# Designing a minibinder for an FAD-dependent oxidoreductase

How can one small protein satisfy both a strand edge that needs hydrogen-bond partners and a largely nonpolar helix face bordered by charges? That is the problem posed by this site on an FAD-dependent oxidoreductase from Propionibacteriaceae.

Target sequence: MTSKHFEAIIIGGGQAGLATAYYLLRAGVDTLVLDDQEDAGGAWRHVWPSMTLFSTAEFSSLPGKPMPAYEGFPPSDHVIDYLADYEQRYRIPVERPVHVDRVERVDGGYRLHAGDRSWTAPHVVAATGT

Starting binder, 74 residues: DNSSKPSFVFISSVSPKYKEKVYKDKDDEEDEDESSSDKNYLKFTVSGGVLTITTKRNGTIRVVVKAVSGAYNQ

Predicted complex (target, then binder):
Amino acid sequence: MTSKHFEAIIIGGGQAGLATAYYLLRAGVDTLVLDDQEDAGGAWRHVWPSMTLFSTAEFSSLPGKPMPAYEGFPPSDHVIDYLADYEQRYRIPVERPVHVDRVERVDGGYRLHAGDRSWTAPHVVAATGT
Amino acid sequence: DNSSKPSFVFISSVSPKYKEKVYKDKDDEEDEDESSSDKNYLKFTVSGGVLTITTKRNGTIRVVVKAVSGAYNQ
């Protein structure tokens, strides 16, 4: 079993996960995001095509990089593109696809498993939002 | 004083409305012999919709956890 060590690991590459990674990286915390999606976009990749945000693009931004302007309420593909750009802009390390199937408490932290792969960190954030 | 204790936290959303707050000691630097200053200190807490991340290398960071919602638009 091979594992890599980070100071913080975030489970989920949606809006909550990426914003948290942004702040951790700015603080100099060695951070990895594990996301079970094939591509960027988080939960927005699995909504029906007509689903939109309840808020305009102006009020839907993550820290650092504002969501590009959109007339009206942004559709899912606008959000997906924004999240992909956000990952690149801030060089957020994301391993994808990774489905964490087990978390065990170990000395000094946690071990996260995805099949034969594993990672360790003393700090884990389960980011289940969009 | 277990400043490096592991943490596992759950969050569901974030909001950009809080400013990052970072404390830095670099300009007041003196020779460190302070064994009580744990450079590995890192603590996560969630309270009142706020994820607070505290470090001694870069001070305290606040991440606001706020619901970001979508809608079925038919």

All structures and outcomes here are computed by a model, and none has been tested experimentally.

At the start, binder strand 1 pairs with the target backbone from P122 to T128. Binder strand 3 lies against target L24, V29, H123 and V125, while strands 4 and 5 meet the target helix carrying Y23, L24 and A27. Each candidate is made from, and compared with, the best design so far, called the reference.

## The paired strand and the surrounding contacts

What happens with P6E just before strand 1, V9Y within it and I53V in strand 4?

Prediction: Computed binding goes down. In the reference, P6 rests on target G108, G109 and P122, V9 pairs with target V124 and A126, and I53 touches target L24. The candidate cannot be placed reliably, so the effects of charge, added bulk and shortening remain inseparable.

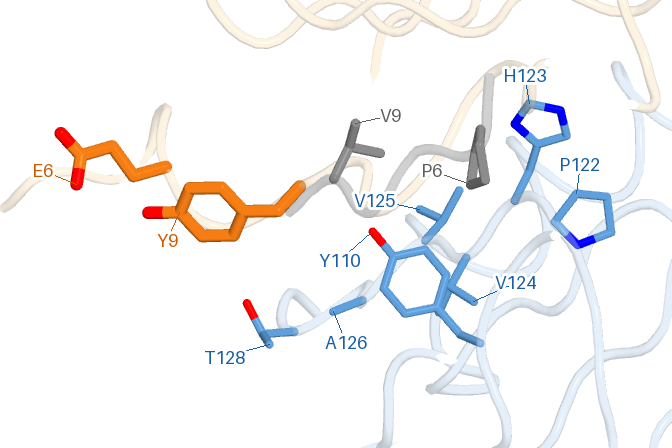
P6E and V9Y overlaid on the reference pose near target P122, V124 and A126, with old side chains gray, new ones orange and target residues blue. Dashes in these pictures mark polar contacts in a single prediction; the discussion ignores those that don't recur across predictions.

What does A71R do in the binder's C-terminal loop?

Prediction: Predicted affinity is essentially unchanged, and the reference stays. Alanine only grazes target M51, T52 and F54, and arginine finds no lasting partner, suggesting that this position contributes little.

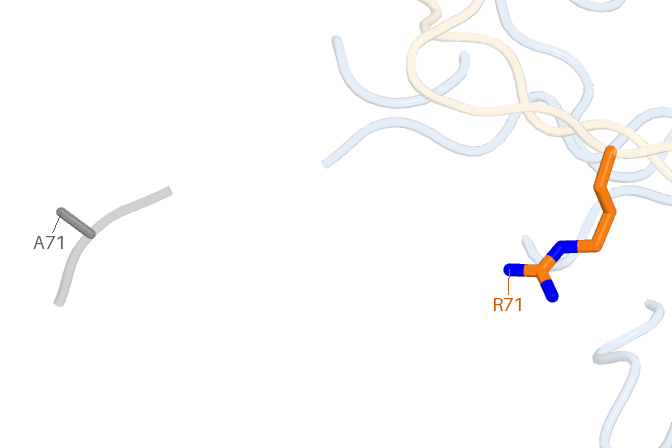
A71R, with the old binder overlaid on the new pose and no target residue near enough to draw.

How do F44Y in strand 3, L51S in strand 4 and the loop edit Y72W fare?

Prediction: Predicted affinity falls. Binder F44 sits against target L24, H123 and V125, whereas L51 and Y72 hardly reach the target. No dependable pose emerges, but burying a hydroxyl in that mostly nonpolar patch could be costly.

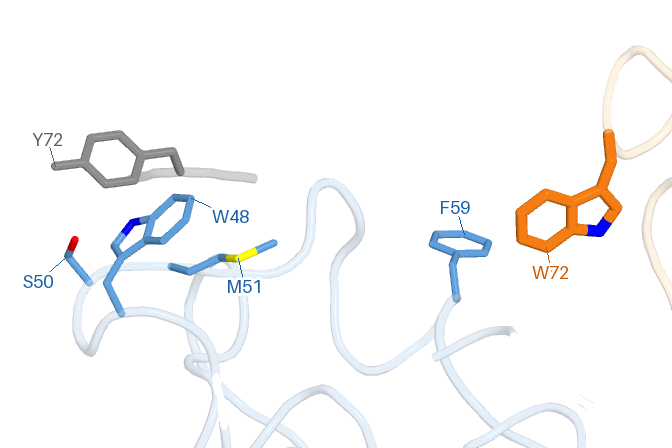
Y72W overlaid on the reference pose near target W48, M51 and F59.

What follows from pairing P6M with R57S in strand 4?

Prediction: The pair decreases predicted affinity. Binder R57 forms a salt bridge with target E7 and a hydrogen bond to the target G28 backbone. The new contacts are uncertain, but serine cannot supply that charge, and methionine lacks the rigid ring of P6.

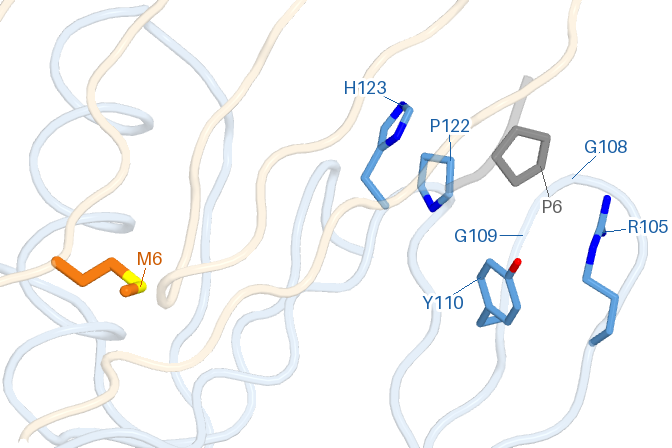
P6M overlaid on the reference pose near target G108, G109 and P122.

What about I11N in strand 1 together with F44M?

Prediction: Computed binding goes down. Binder I11 lies against target A16, V125 and A127, a nonpolar setting that probably suits an amide poorly. Methionine also replaces the ring at binder position 44, and without a credible pose neither edit can be singled out.

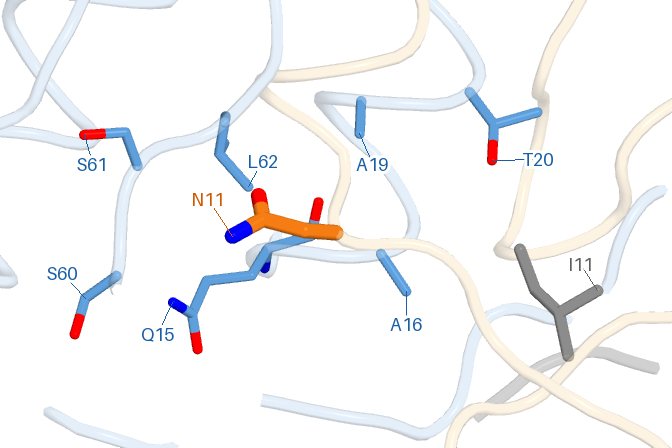
I11N overlaid on the reference pose near target Q15, A16 and T20.

How does the binder respond to S7Y, F44I and V63T, in strands 1, 3 and 5?

Prediction: Its predicted affinity decreases. Binder S7 hydrogen-bonds to target H123 within the strand pairing, and V63 touches target Y23. The new arrangement is unresolved. Crowding at position 7, ring loss at 44 or polarity at 63 could each contribute.

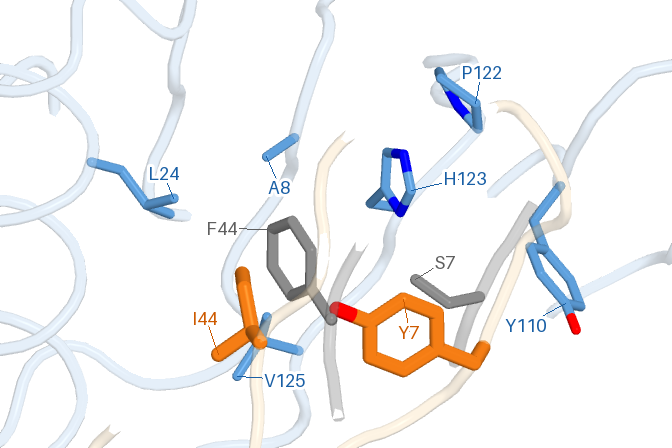
F44I and S7Y with target L24, P122, H123 and V125.

## Around target V29 and H123

What does L42A alone do in strand 3?

Prediction: Predicted affinity falls. Leucine covers target V29 and H123, and with alanine the binder has no well-defined placement. A methyl group is probably too short to span this patch.

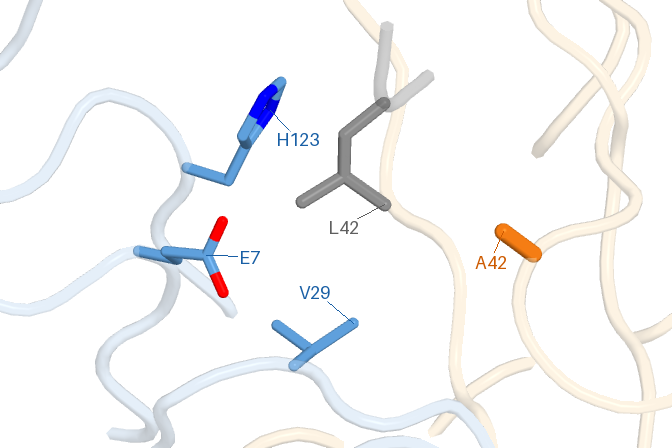
L42A overlaid on the reference pose near target E7, V29 and H123.

And L42E, at the same position?

Prediction: Computed binding again goes down. The pose is uncertain, but glutamate would bring a negative charge against nonpolar target V29 and near acidic target E7, plausibly a poor match for both.

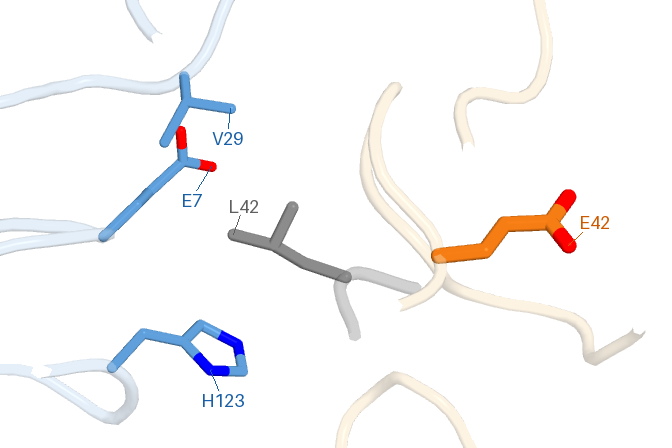
L42E with target E7, V29 and H123.

What comes of T55P in strand 4, V65T in strand 5 and N73D near the C-terminus?

Prediction: Together they decrease predicted affinity. In the reference, T55 skims target V29, V65 has no regular partner and N73 touches target M51. The candidate gives no trustworthy contacts, though proline, lacking a backbone NH, may disrupt strand 4.

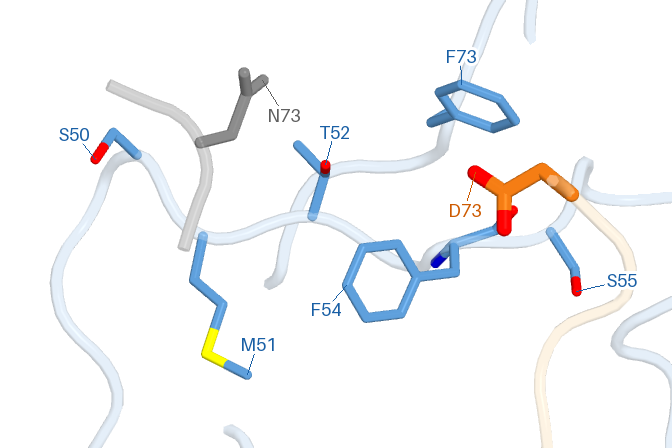
N73D overlaid on the reference pose near target M51, T52 and F54.

How do the loop edit K5Q, the strand 1 edit F8Y and L42N combine?

Prediction: Predicted affinity falls. Binder K5 only brushes target H123, while F8 nestles among target V103, Y110, V124 and A126. No reliable complex is modelled. Losing L42 is a reasonable suspect given the single edits there, but it is not isolated here.

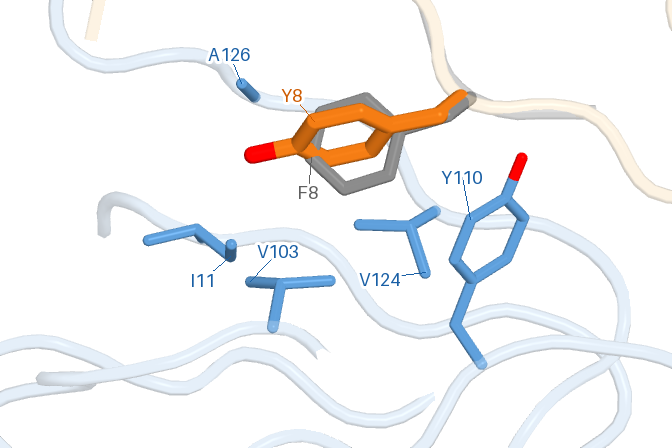
F8Y with target V103, Y110, V124 and A126.

What is the effect of K43T in strand 3 with I53W and N73E?

Prediction: Computed binding goes down. Binder K43 has no stable contact, I53 meets target L24 and N73 meets target M51. Tryptophan may be too bulky at position 53, although the uncertain pose leaves this open.

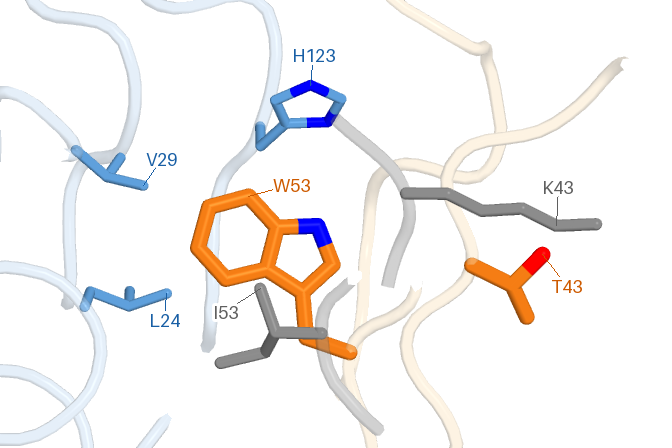
I53W and K43T with target L24, V29 and H123.

What happens with L42F alone?

Prediction: Predicted affinity decreases. Leucine's fit against target V29 and H123 gives way to an ill-defined pose. Smaller, charged and aromatic replacements all fare worse, suggesting that shape matters here as well as hydrophobicity. The starting design is still the reference.

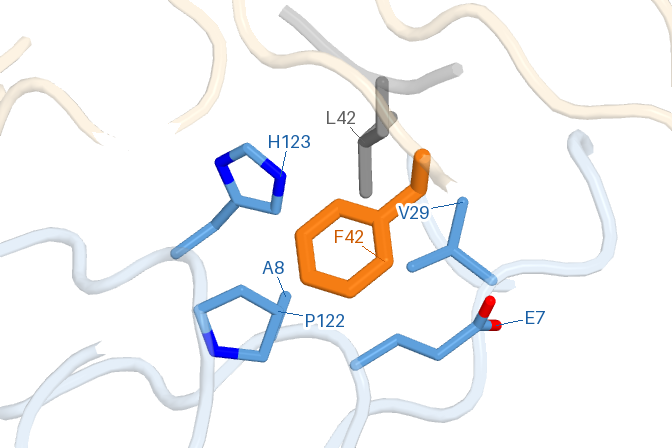
L42F overlaid on the reference pose near target E7, V29 and H123.

What does K5P do in the loop leading into strand 1?

Prediction: Predicted affinity rises. Proline, like lysine, only brushes target H123, so local contacts do not explain the gain. It may stiffen the approach to the paired strand, and elsewhere binder V65 now meets target Y23. K5P is carried forward.

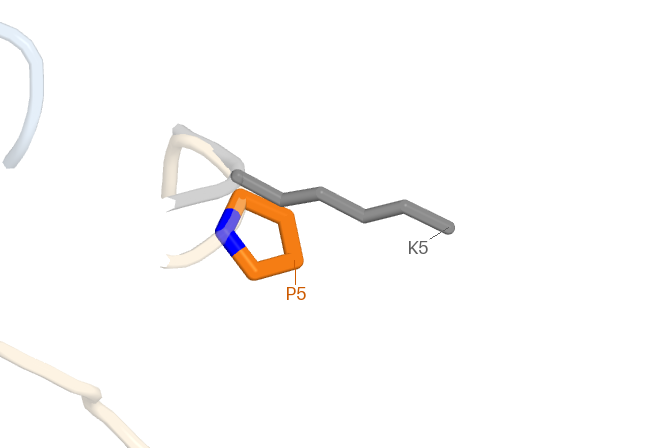
K5P, with no target residue near enough to draw.

## The helix face and the neighbouring sheet

How do the loop edit S37K, T55V in strand 4 and V68F in strand 5 fare?

Prediction: Computed binding goes up. Threonine 55 only skims target A27 and V29, whereas valine settles against both, plausibly because a methyl suits them better than a hydroxyl. Binder positions 37 and 68 make no consistent contact before or after.

The pose also shifts. Binder Y18 reaches target P63, and binder R62 meets target A27, close to the like charge of target R26. Binder V63 and V65 leave target Y23, and R57 loses its hydrogen bond to target G28. No single edit can take the credit, and all three join the reference.

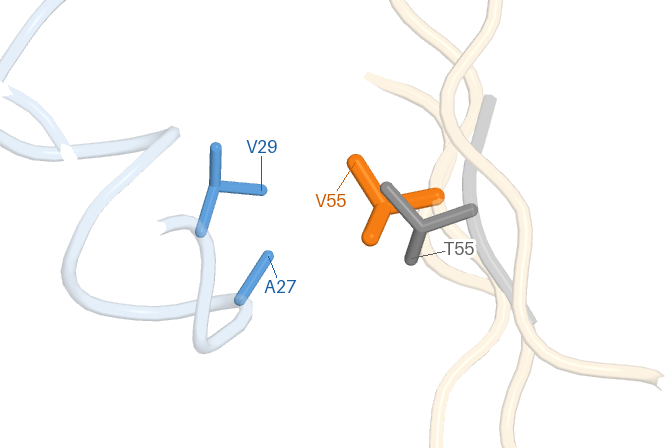
T55V with target A27 and V29.

What follows from S13G in a loop, Y18S in strand 2 and K66M in strand 5?

Prediction: Predicted affinity increases, and all three edits are kept. Binder Y18 lies across target A19, Y23 and P63, whereas serine touches Y23 and hydrogen-bonds to it. Binder K66 scarcely reaches target A16 and T20, but methionine lies along target A19, T20 and Y23. Its flexible, uncharged chain may suit this helix face, though its effect is not isolated. Binder position 13 stays peripheral, and F68 gains contact with target A16.

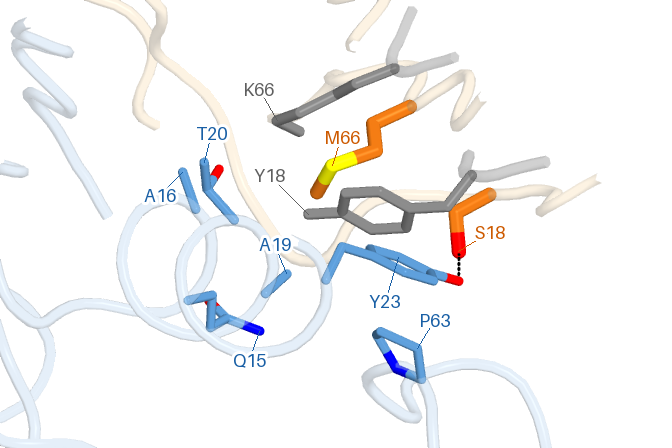
Y18S and K66M with target A19, T20, Y23 and P63.

What happens when F8Y is paired with Y72I?

Prediction: Computed binding goes up, making this the new reference. Binder Y8 keeps the contacts of phenylalanine with target V103, Y110, V124 and A126. Binder Y72, which by now rests on target W44 and T130, loses those contacts as isoleucine. Elsewhere, binder P6 gains target R105, while binder I11 loses its contact with target A16 and its backbone pairing with target T128.

These changes do not clearly explain the gain. They do show that an edit from a losing combination, here F8Y, can be part of a winning one.

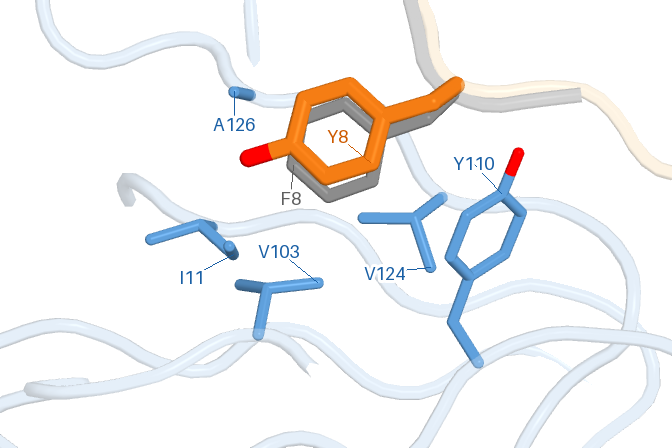
F8Y with target I11, V103, Y110, V124 and A126.

How does the reference respond to F10R in strand 1, S18E and A71G?

Prediction: Predicted affinity falls, so the edits are dropped. Binder F10 rests on target A126, which arginine hardly reaches. Binder E18 touches target Y23 and P63 but lacks serine's hydrogen bond. Either loss could matter, despite a new contact between binder L42 and target E7. Binder position 71 has no steady partner in either form.

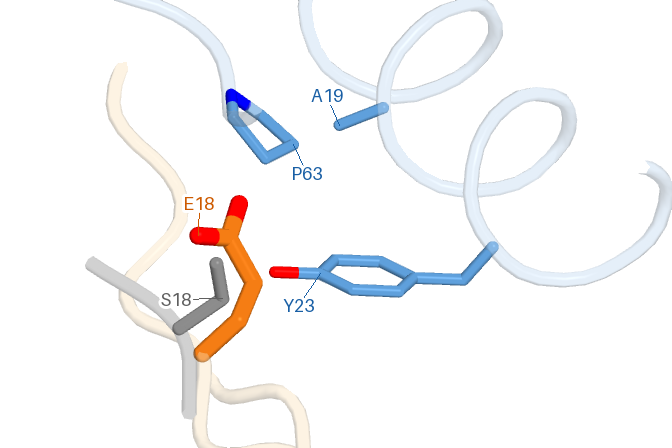
S18E with target A19, Y23 and P63.

What do F10L, F44N and the strand 5 edit R62W do together?

Prediction: Computed binding goes down sharply, and the reference stands. Before the edits, F10 meets target A126, F44 covers target L24, H123 and V125, and R62 touches target A27. Afterwards there is no convincing pose. Tryptophan removes a positive charge near target R26, but any benefit may be outweighed by its bulk or by the loss of both phenylalanine rings.

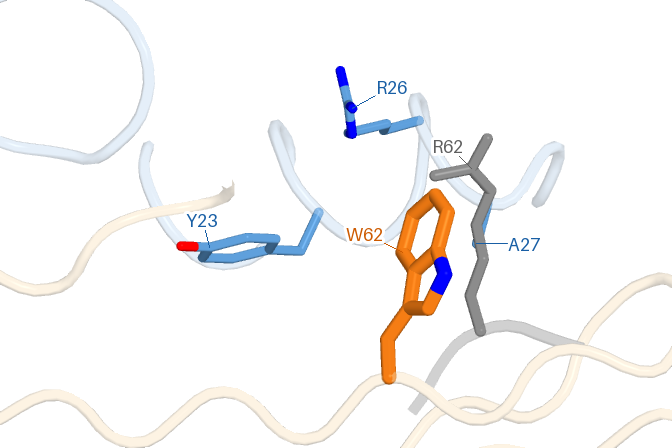
R62W with target Y23, R26 and A27.

## The whole interface

The best design carries K5P, F8Y, S13G, Y18S, S37K, T55V, K66M, V68F and Y72I. Its predicted affinity is far above that of the start, and its interface is modelled with confidence.

Final sequence: DNSSPPSYVFISGVSPKSKEKVYKDKDDEEDEDESSKDKNYLKFTVSGGVLTITVKRNGTIRVVVMAFSGAINQ

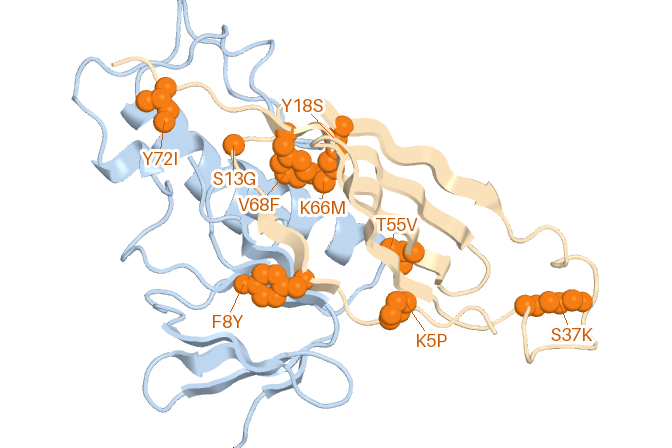
The final complex, with the target pale blue, the binder pale orange and side chains that differ from the start as orange spheres.

The predictions favor a binder whose S7, V9 and I11 pair with the target backbone from P122 to A126, preceded by prolines at 5 and 6. Aromatic binder residues at 8 and 10 cover the target sheet. Leucine is preferred at binder position 42, against target V29 and H123. Binder F44 and I53 cover target L24, and R57 pairs with target E7, although the support for these comes only from combined edits.

Along the target helix, the favored combinations supply nonpolar side chains at binder positions 55, 66 and 68, plus a small hydrogen-bonding residue at 18 for target Y23. Binder E20 offers a complementary charge to target R26.

The predictions argue against making binder position 42 tiny, acidic or aromatic. More tentatively, they disfavor replacing F44 or P6, putting polar residues at 10 or 11, and introducing proline at 55.